Nanobody candidates against a P2X purinoceptor 7-like protein

The target is P2X purinoceptor 7-like, from Chordata, and the binder is a nanobody; residues are numbered sequentially along each chain.

Target: MDWCTCGNCVDHRKVKENVCCREQMRVCERREKEPGIDCITQHHGSPQVCLAVDVLETAYFAYRDHYGVTFGNDWKRYTAYRQFVRWCYEFLGKKNRVTLPSCTVAAIRNHFPSPDYTGFREADD

Starting nanobody: EVQLVESGGGLVQAGESLRLSCAASGSTSGIVLMGWYRQPPGKQREGVAAINRRGVISYAESVKGRFAISKANAKNTVYLQMNSLRPEDTAVYYCKVSVKRYDYWGQGTQVTVSS

The predicted pose of the binder on its target:
């Protein structure tokens, strides 16, 4: 993929999700705190923040703001996405949104597979 | 290899403006990010502003609304317009250009903002 320079990107169905972690200043700043890695998913904190179930469960209870009940791996995926944003961007202002890098989305989706809900993002297109 | 030439720093009074420029030359095929970092005295280097190959711009919260980043693709040049400068903006400003997996840094240019 021409747009991937970190080595771990995946083509997602939504073109706007096809963003390399090396294109995003805040993600680069986080990656640069750990020398010798090329991709944010290689940072030792990435699996701790995004993939550890006990961490996600605790964050889910802390961040829950009545977005509705989800089952299976969907709540883990959404909590992991919020955790990643907070980890790299810390304090986003009101109404600010950021695109997650392709490599991070792929790592989260592969770790928490959801065949029944894989089309959830496609349906919201 | 990529070489970066920075210019535009100096000493100014609070409230004034400066414009930094950074020209990249050499093996510049595959630029994915161009931007500005700064290192205030006695502090760690921090990101200020960046623009990616799609034109998406990011700013540090402390400079939002005062600084503007832009680029001239034909010249492989990135600019930082710094308005309403404050003493806390005093730092060495570094251009960073990312080409594929490699990061290249400028030599740094001093910006000093006095009261």
């Amino acid at each position: 993929m021409d747009w991937c320079t970190c080595g771990n990107c995946v083509d997602h169905r939504k073109v706007k999700e096809n963003v390399c972690c090396r294109e995003q200043m805040r993600v680069c700043e986080r990656r640069e705190k750990e020398p010798g890695i090329d991709c944010i998913t290689q940072h030792h904190g990435s699996p701790q923040v995004c993939l550890a179930v006990d961490v996600l469960e605790t964050a889910y209870f802390a961040y829950r703001d009545h977005y509705g009940v989800t089952f299976g791996n969907d709540w883990k995926r959404y909590t992991a996405y919020r955790q990643f944003v907070r980890w790299c961007y810390e304090f986003l202002g009101k109404k600010n949104r950021v695109t997650l890098p392709s490599c991070t989305v792929a790592a989260i989706r592969n770790h928490f597979p959801s065949p029944d809900y894989t089309g959830f993002r496609e349906a919201d297109d | 290899e990529v070489q970066l030439v920075e210019s535009g720093g100096g000493l100014v009074q609070a409230g004034e403006s400066l414009r930094l420029s950074c020209a990249a030359s050499g093996s510049t095929s595959g630029i994915v990010l161009m931007g500005w970092y700064r290192q205030p005295p006695g502090k760690q280097r921090e990101g200020v502003a960046a623009i990616n190959r799609r034109g998406v711009i990011s700013y540090a919260e402390s400079v939002k609304g005062r600084f503007a980043i832009s680029k001239a693709n034909a010249k492989n040049t990135v600019y930082l317009q710094m308005n309403s400068l404050r003493p806390e903006d005093t730092a060495v400003y570094y251009c960073k250009v990312s080409v594929k997996r490699y990061d290249y840094w400028g030599q740094g240019t001093q910006v000093t903002v006095s009261s």

Structures and binding effects alike are computed here, not measured, and experiments might show something different.

The first candidate carries L33Q+R54S+R101F, with the starting nanobody as the baseline. L33Q+R54S+R101F is a large loss for binding, by prediction. In the baseline, L33 in CDR1 lies against target E23, R54 in CDR2 hydrogen-bonds to the backbone of target N18, and R101 in CDR3 forms a salt bridge with target D38 while its backbone hydrogen-bonds to target R22. The model finds no reliable placement for the three replacements. One likely factor is charge: serine and phenylalanine both lack the positive charge of arginine, and phenylalanine cannot pair with D38. The three edits arrive together, so none can be blamed alone, and the baseline stays as it was.

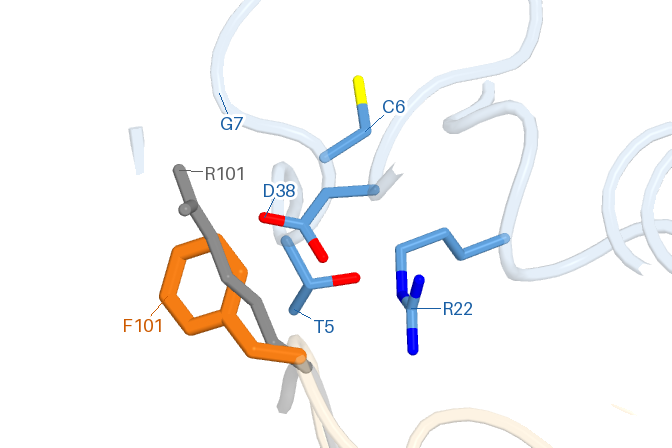
R101F laid onto the earlier design's pose, with the old side chain gray, the new one orange, and target residues T5, C6, G7, R22 and D38 blue. In every panel, a dashed line is a polar contact in that particular model; some don't hold up in repeat predictions, and the text doesn't count them.

The next candidate carries R101G+D103T, both in CDR3. R101G+D103T, applied to this binder, yields a much looser predicted binder of the target. R101 again brings its salt bridge to target D38. D103 forms salt bridges with target R22 and R31, but also sits near target E32, which has the same negative charge. Glycine has no side chain to reach D38, and threonine carries no charge to offer R22 or R31, so the loss of charge pairing is a plausible cause. The modelled pose is too uncertain to show what replaces those contacts, or to divide the loss between the two edits. The baseline is unchanged.

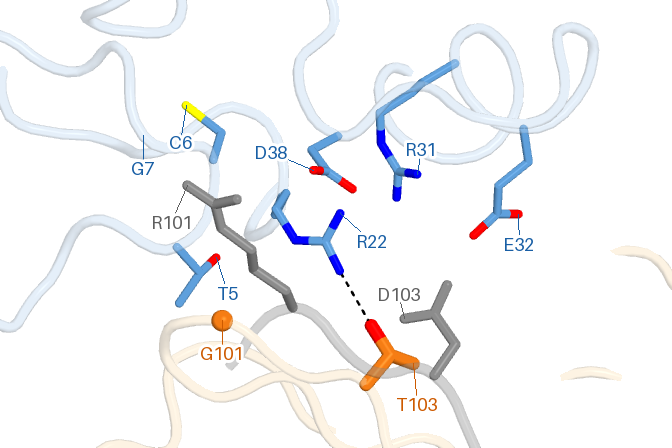
R101G and D103T, with target residues T5, C6, G7, R22, R31, E32 and D38.

R53H is a single edit in CDR2. Annotation for the binder: R53H makes it bind the target better, as predicted. R53 lies against target W3 and forms a salt bridge with target E23; H53 keeps only a packing contact with E23. What is gained lies around it. Y37 in the framework now hydrogen-bonds to target E32, the N52 side chain hydrogen-bonds to the backbone of E23, and R54 comes to rest against E23. Histidine is smaller than arginine, and may leave its neighbours more room to make these contacts, which would offset the lost salt bridge. R53H is carried forward, and the candidate becomes the new baseline.

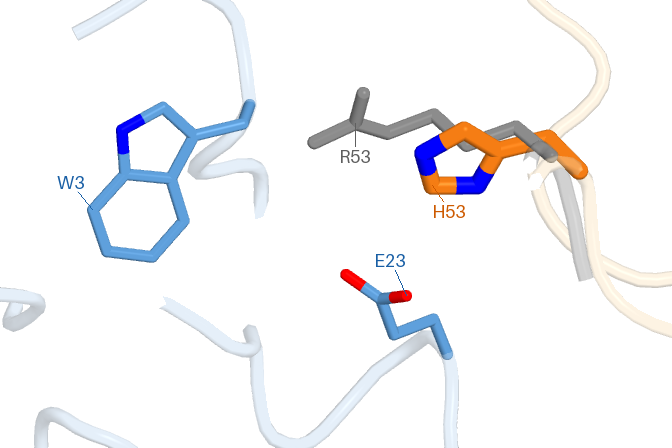
R53H, with target residues W3 and E23.

S58M+K100V changes one residue in CDR2 and one in CDR3. Per the model, binding after S58M+K100V, relative to the baseline, moves downward. S58 is a small polar residue lying against target M25, while K100 has only slight contact with target T5 and R22. Neither new side chain is placed with any confidence. Methionine is much bulkier than serine, so crowding near M25 is one possible reason; valine also removes a positive charge, though from a position with little contact to lose. The pair does not reveal which edit matters more. Neither is kept.

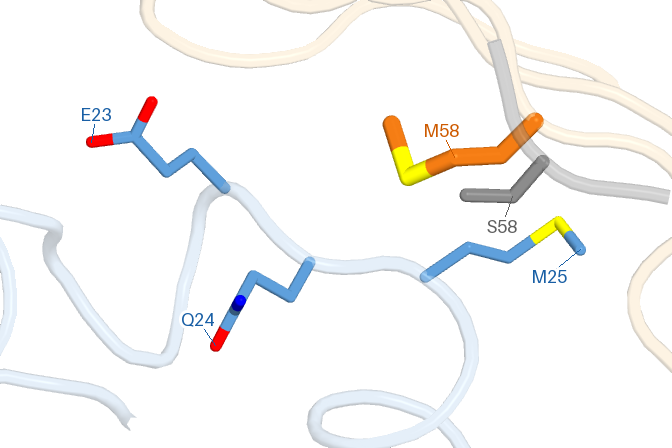
S58M, with target residues E23, Q24 and M25.

Y59K sits at the end of CDR2, next to S58. Binding to the target after Y59K: unchanged, tentatively, in the model's estimate. Y59 only grazes target M25, and K59 does the same. The edit swaps a large aromatic ring for a flexible, positively charged chain, yet no other contact is reported to shift. The likely reason for the indifference is that this side chain contributes little to the interface in either form. The baseline keeps its tyrosine.

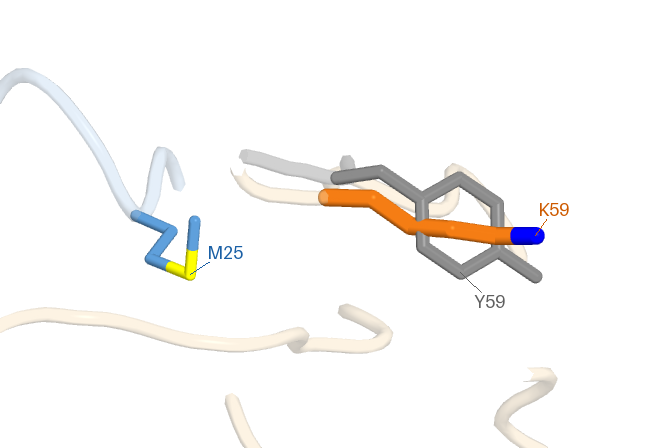
Y59K, with target residue M25.

N52S+K100M+D103N joins one edit in CDR2 to two in CDR3. Provided N52S+K100M+D103N is present, the binder's hold on the target is predicted to tighten greatly. S52 still lies against target E23 and hydrogen-bonds to it, where N52 bonded to that residue's backbone. At position 100, a slight contact gives way to a hydrogen bond from the M100 backbone to target R22. D103 gives up its salt bridges with target R22 and R31, and N103 hydrogen-bonds to target E32 instead.

Elsewhere, V32 in CDR1 now lies against target T5 and R22, and Y37 trades its hydrogen bond to E32 for one to target E29. The G47 backbone bond to E29 and the R54 packing on E23 are lost. Removing the negative charge at 103 probably eases repulsion from E32, but the gain belongs to the three edits jointly. All three are carried forward in the new baseline.

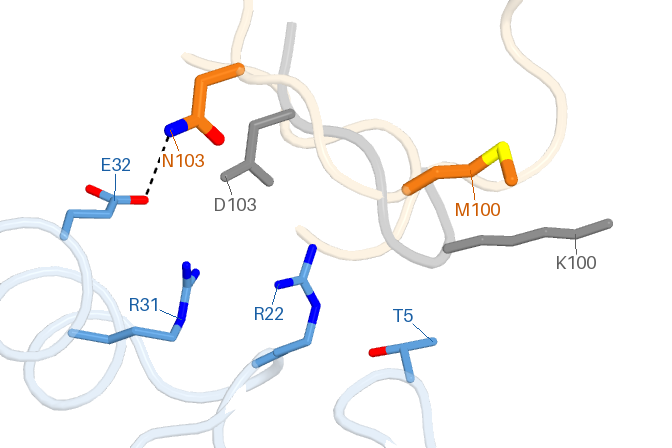
K100M and D103N, with target residues T5, R22, R31 and E32.

T28I lies in CDR1. T28I is binding-neutral, according to the prediction. Neither T28 nor I28 makes a steady contact with the target, so exchanging a small polar side chain for a larger hydrophobic one has little to act on. The model does show R54 resting against target E23 again, but that addition brings no predicted advantage. Distance from the interface is the simplest explanation. The edit is not adopted.

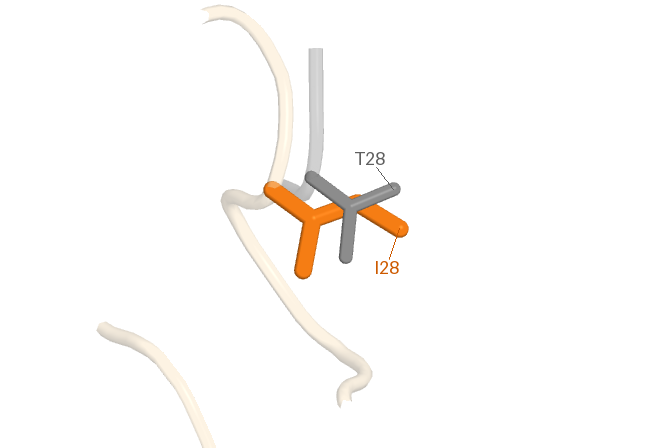
T28I, with no target residue close enough to be drawn.

R54Y+S58T+R101Y spans CDR2 and CDR3. R54Y+S58T+R101Y, applied to this binder, yields a far looser binder of the target, by prediction. In the current baseline, R54 lies against target W3, hydrogen-bonds to the backbone of target N18 and forms a salt bridge with target E23. S58 lies against target M25 and hydrogen-bonds to its backbone, and R101 pairs with target D38.

None of the three replacements settles into a dependable position. Tyrosine has no positive charge, so losing two arginines plausibly costs the pairings with E23 and D38. Threonine keeps serine's hydroxyl and is only slightly larger, and its share of the loss cannot be separated. The baseline stands.

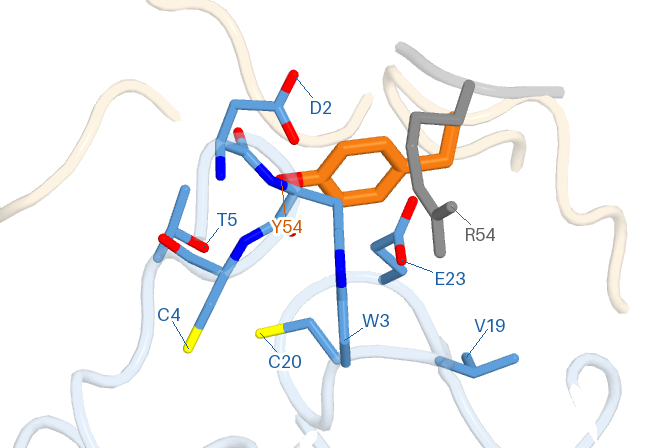
R54Y laid onto the earlier design's pose, with target residues D2, W3, C4, T5, V19, C20 and E23.

L33M+V56Q+S58I alters CDR1 once and CDR2 twice. Annotation for the binder: L33M+V56Q+S58I makes it bind the target much worse, as modelled. L33 and V56 both lie against target E23, and S58 both touches target M25 and hydrogen-bonds to its backbone. The new side chains have no trustworthy placement. Isoleucine cannot make a side-chain hydrogen bond, so the one from S58 is probably lost. Methionine remains hydrophobic like leucine, while glutamine is polar where valine is not. How much each contributes remains open, and all three are dropped.

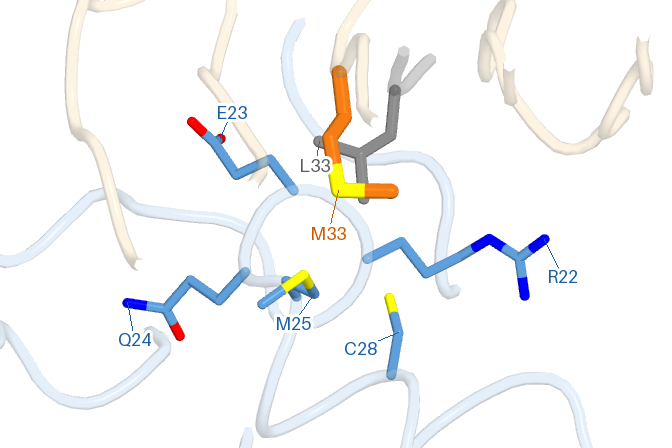
L33M, with target residues R22, E23, Q24, M25 and C28.

V32I+Y102S pairs a CDR1 edit with one in CDR3. Per the model, binding after V32I+Y102S, relative to the baseline, moves upward. I32 keeps the contacts V32 had with target T5 and R22. Position 102 has no steady target contact either as tyrosine or as serine. The one reported addition is a hydrogen bond from the V99 backbone, in CDR3, to R22. Isoleucine is slightly larger than valine and just as hydrophobic, so it may fill the space beside T5 and R22 a little better. Whether it or Y102S accounts for the gain is unresolved. Both edits enter the new baseline.

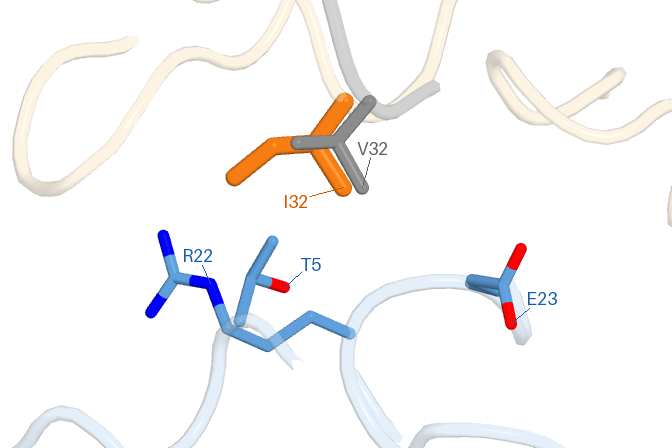
V32I, with target residues T5, R22 and E23.

S52Y tests a single CDR2 position. Binding to the target after S52Y: greatly reduced, tentatively, on the model's reckoning. S52 lies against target E23 and hydrogen-bonds to it. Tyrosine also has a hydroxyl, so polarity alone does not explain the loss; its much larger aromatic ring is the likelier problem at a place that accepts serine. The model offers no firm pose for Y52 to confirm this. Serine remains in the baseline.

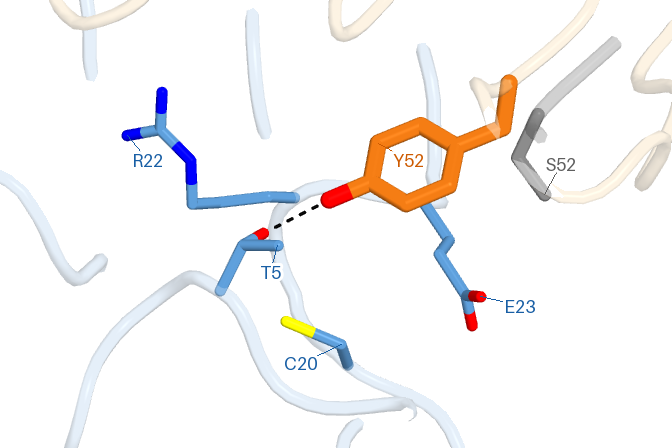
S52Y, with target residues T5, C20, R22 and E23.

S58L gives position 58 a test of its own. Provided S58L is present, the binder's hold on the target is predicted to loosen greatly. L58 still lies against target M25, but the serine side chain's hydrogen bond to the M25 backbone is gone. Leucine has no polar group with which to make it, and this is a probable part of the cost. Yet Y37 also comes to rest against M25, and K64 in the framework gains a hydrogen bond to target N96. The contacts therefore do not fully explain so large a drop. The baseline retains S58.

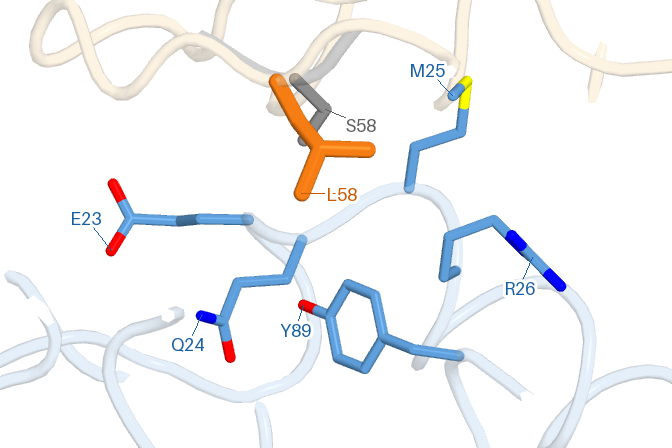
S58L, with target residues E23, Q24, M25, R26 and Y89.

R101K exchanges one positively charged CDR3 residue for another. R101K is binding-neutral, in the model's view. R101 forms a salt bridge with target D38, and K101 forms one as well. The side chains differ in size and shape, but the shared positive charge probably accounts for the equivalence. With no predicted advantage to lysine, the baseline keeps its arginine.

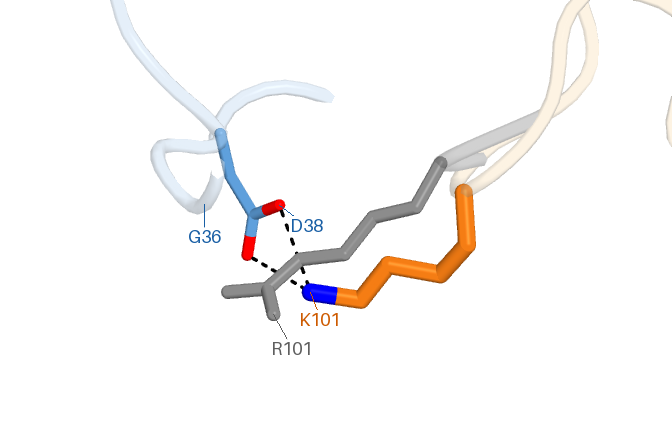
R101K, with target residues G36 and D38.

L33P is a single edit in CDR1. L33P, applied to this binder, yields a much looser binder of the target, by prediction. L33 lies against target E23, and the model cannot place P33 with confidence. Proline is nonpolar too, so hydrophobic character alone seems not to be enough here. It is smaller than leucine and may fill less of the space beside E23. L33 stays in the baseline.

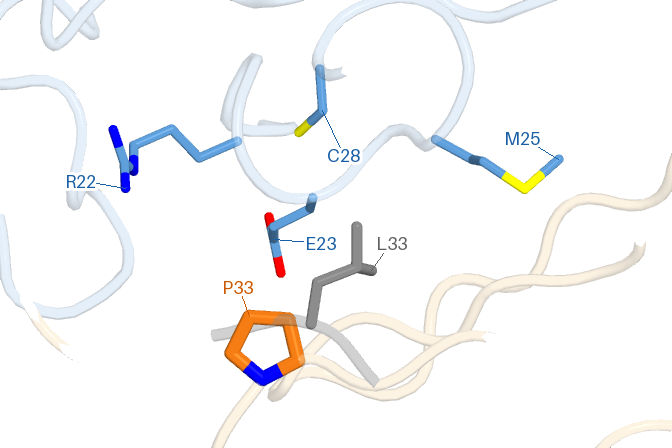
L33P laid onto the earlier design's pose, with target residues R22, E23, M25 and C28.

L33I+S58I places isoleucine in both CDR1 and CDR2. Annotation for the binder: L33I+S58I makes it bind the target much worse, as predicted. The baseline has L33 against target E23, and S58 against target M25 with a hydrogen bond to its backbone. Isoleucine matches leucine in size and hydrophobicity but differs in shape; at 58 it is larger than serine and cannot replace the hydrogen bond. The second change looks the more disruptive on chemical grounds, but the pose is unreliable and the edits are not separated. Neither is retained.

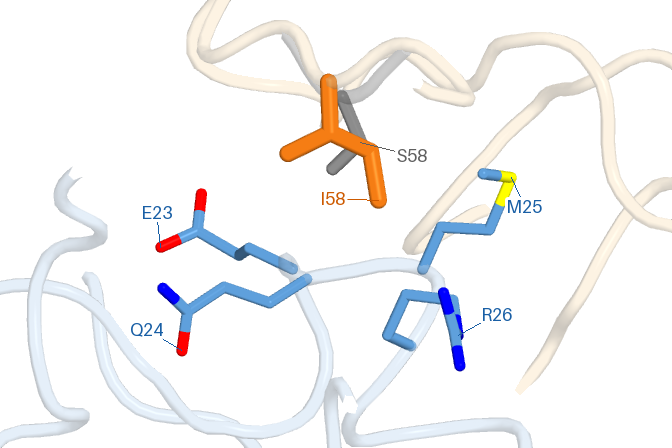
S58I laid onto the earlier design's pose, with target residues E23, Q24, M25 and R26.

I32L+S52G combines CDR1 and CDR2 edits. Per the model, binding after I32L+S52G, relative to the baseline, moves sharply downward. L32 keeps its contact with target T5 but loses the one with target R22. G52 has no steady target contact, whereas S52 both touches target E23 and hydrogen-bonds to it. The neighbouring H53 also loses its contact with E23. Glycine has no side chain to hold E23, which likely contributes, though the shared result cannot be assigned to it alone. The baseline is left unchanged.

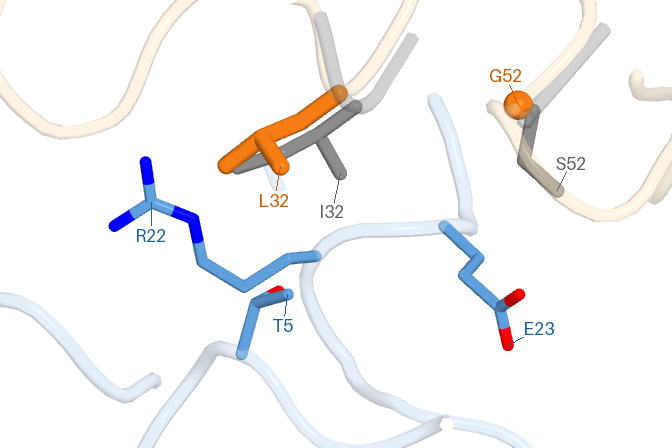
I32L and S52G, with target residues T5, R22 and E23.

The best design overall is therefore the candidate that introduced V32I+Y102S, which also carries R53H and N52S+K100M+D103N. It is predicted to bind far better than the starting nanobody, and its interface is modelled with confidence.

Best nanobody: EVQLVESGGGLVQAGESLRLSCAASGSTSGIILMGWYRQPPGKQREGVAAISHRGVISYAESVKGRFAISKANAKNTVYLQMNSLRPEDTAVYYCKVSVMRSNYWGQGTQVTVSS

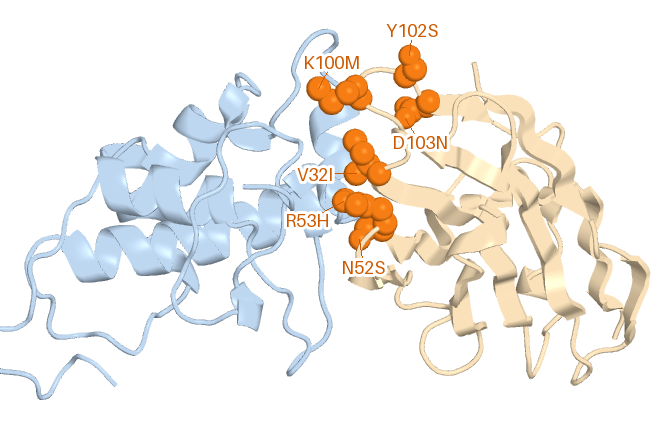
The whole complex of the best design, with the target pale blue, the binder pale orange, and the side chains that differ from the starting nanobody shown as orange spheres.

What this target wants, as far as the predictions go, is a binder that meets its acidic residues with the right mix of charge, polarity and size. Around target E23, they favor leucine at 33, a small polar residue at 52, histidine at 53 and arginine at 54. Proline at 33 and tyrosine at 52 are disfavored on their own evidence. The warnings against removing the charge at 54, or the side chain at 52, come from combined edits and are less certain.

Position 58 favors serine, which touches target M25 and bonds to its backbone. Leucine there is predicted to be costly even alone, and the other larger residues fail only in company. At 101, the predictions favor a positive charge facing target D38: arginine and lysine serve equally, while every uncharged replacement appears in a losing combination.

Beside target T5 and R22, a branched hydrophobic residue at 32 is favored, with isoleucine in the best design. Asparagine at 103 suits target E32, and the backbones at 99 and 100 suit R22, though the edits that brought these features came in groups. K96 offers a further salt bridge to E32, Y37 meets E29, and A50 and V56 rest against M25 and E23; these are sensible to keep, but no edit tests any of them alone. Positions 28 and 59 look tolerant, so changes there are expected to matter little.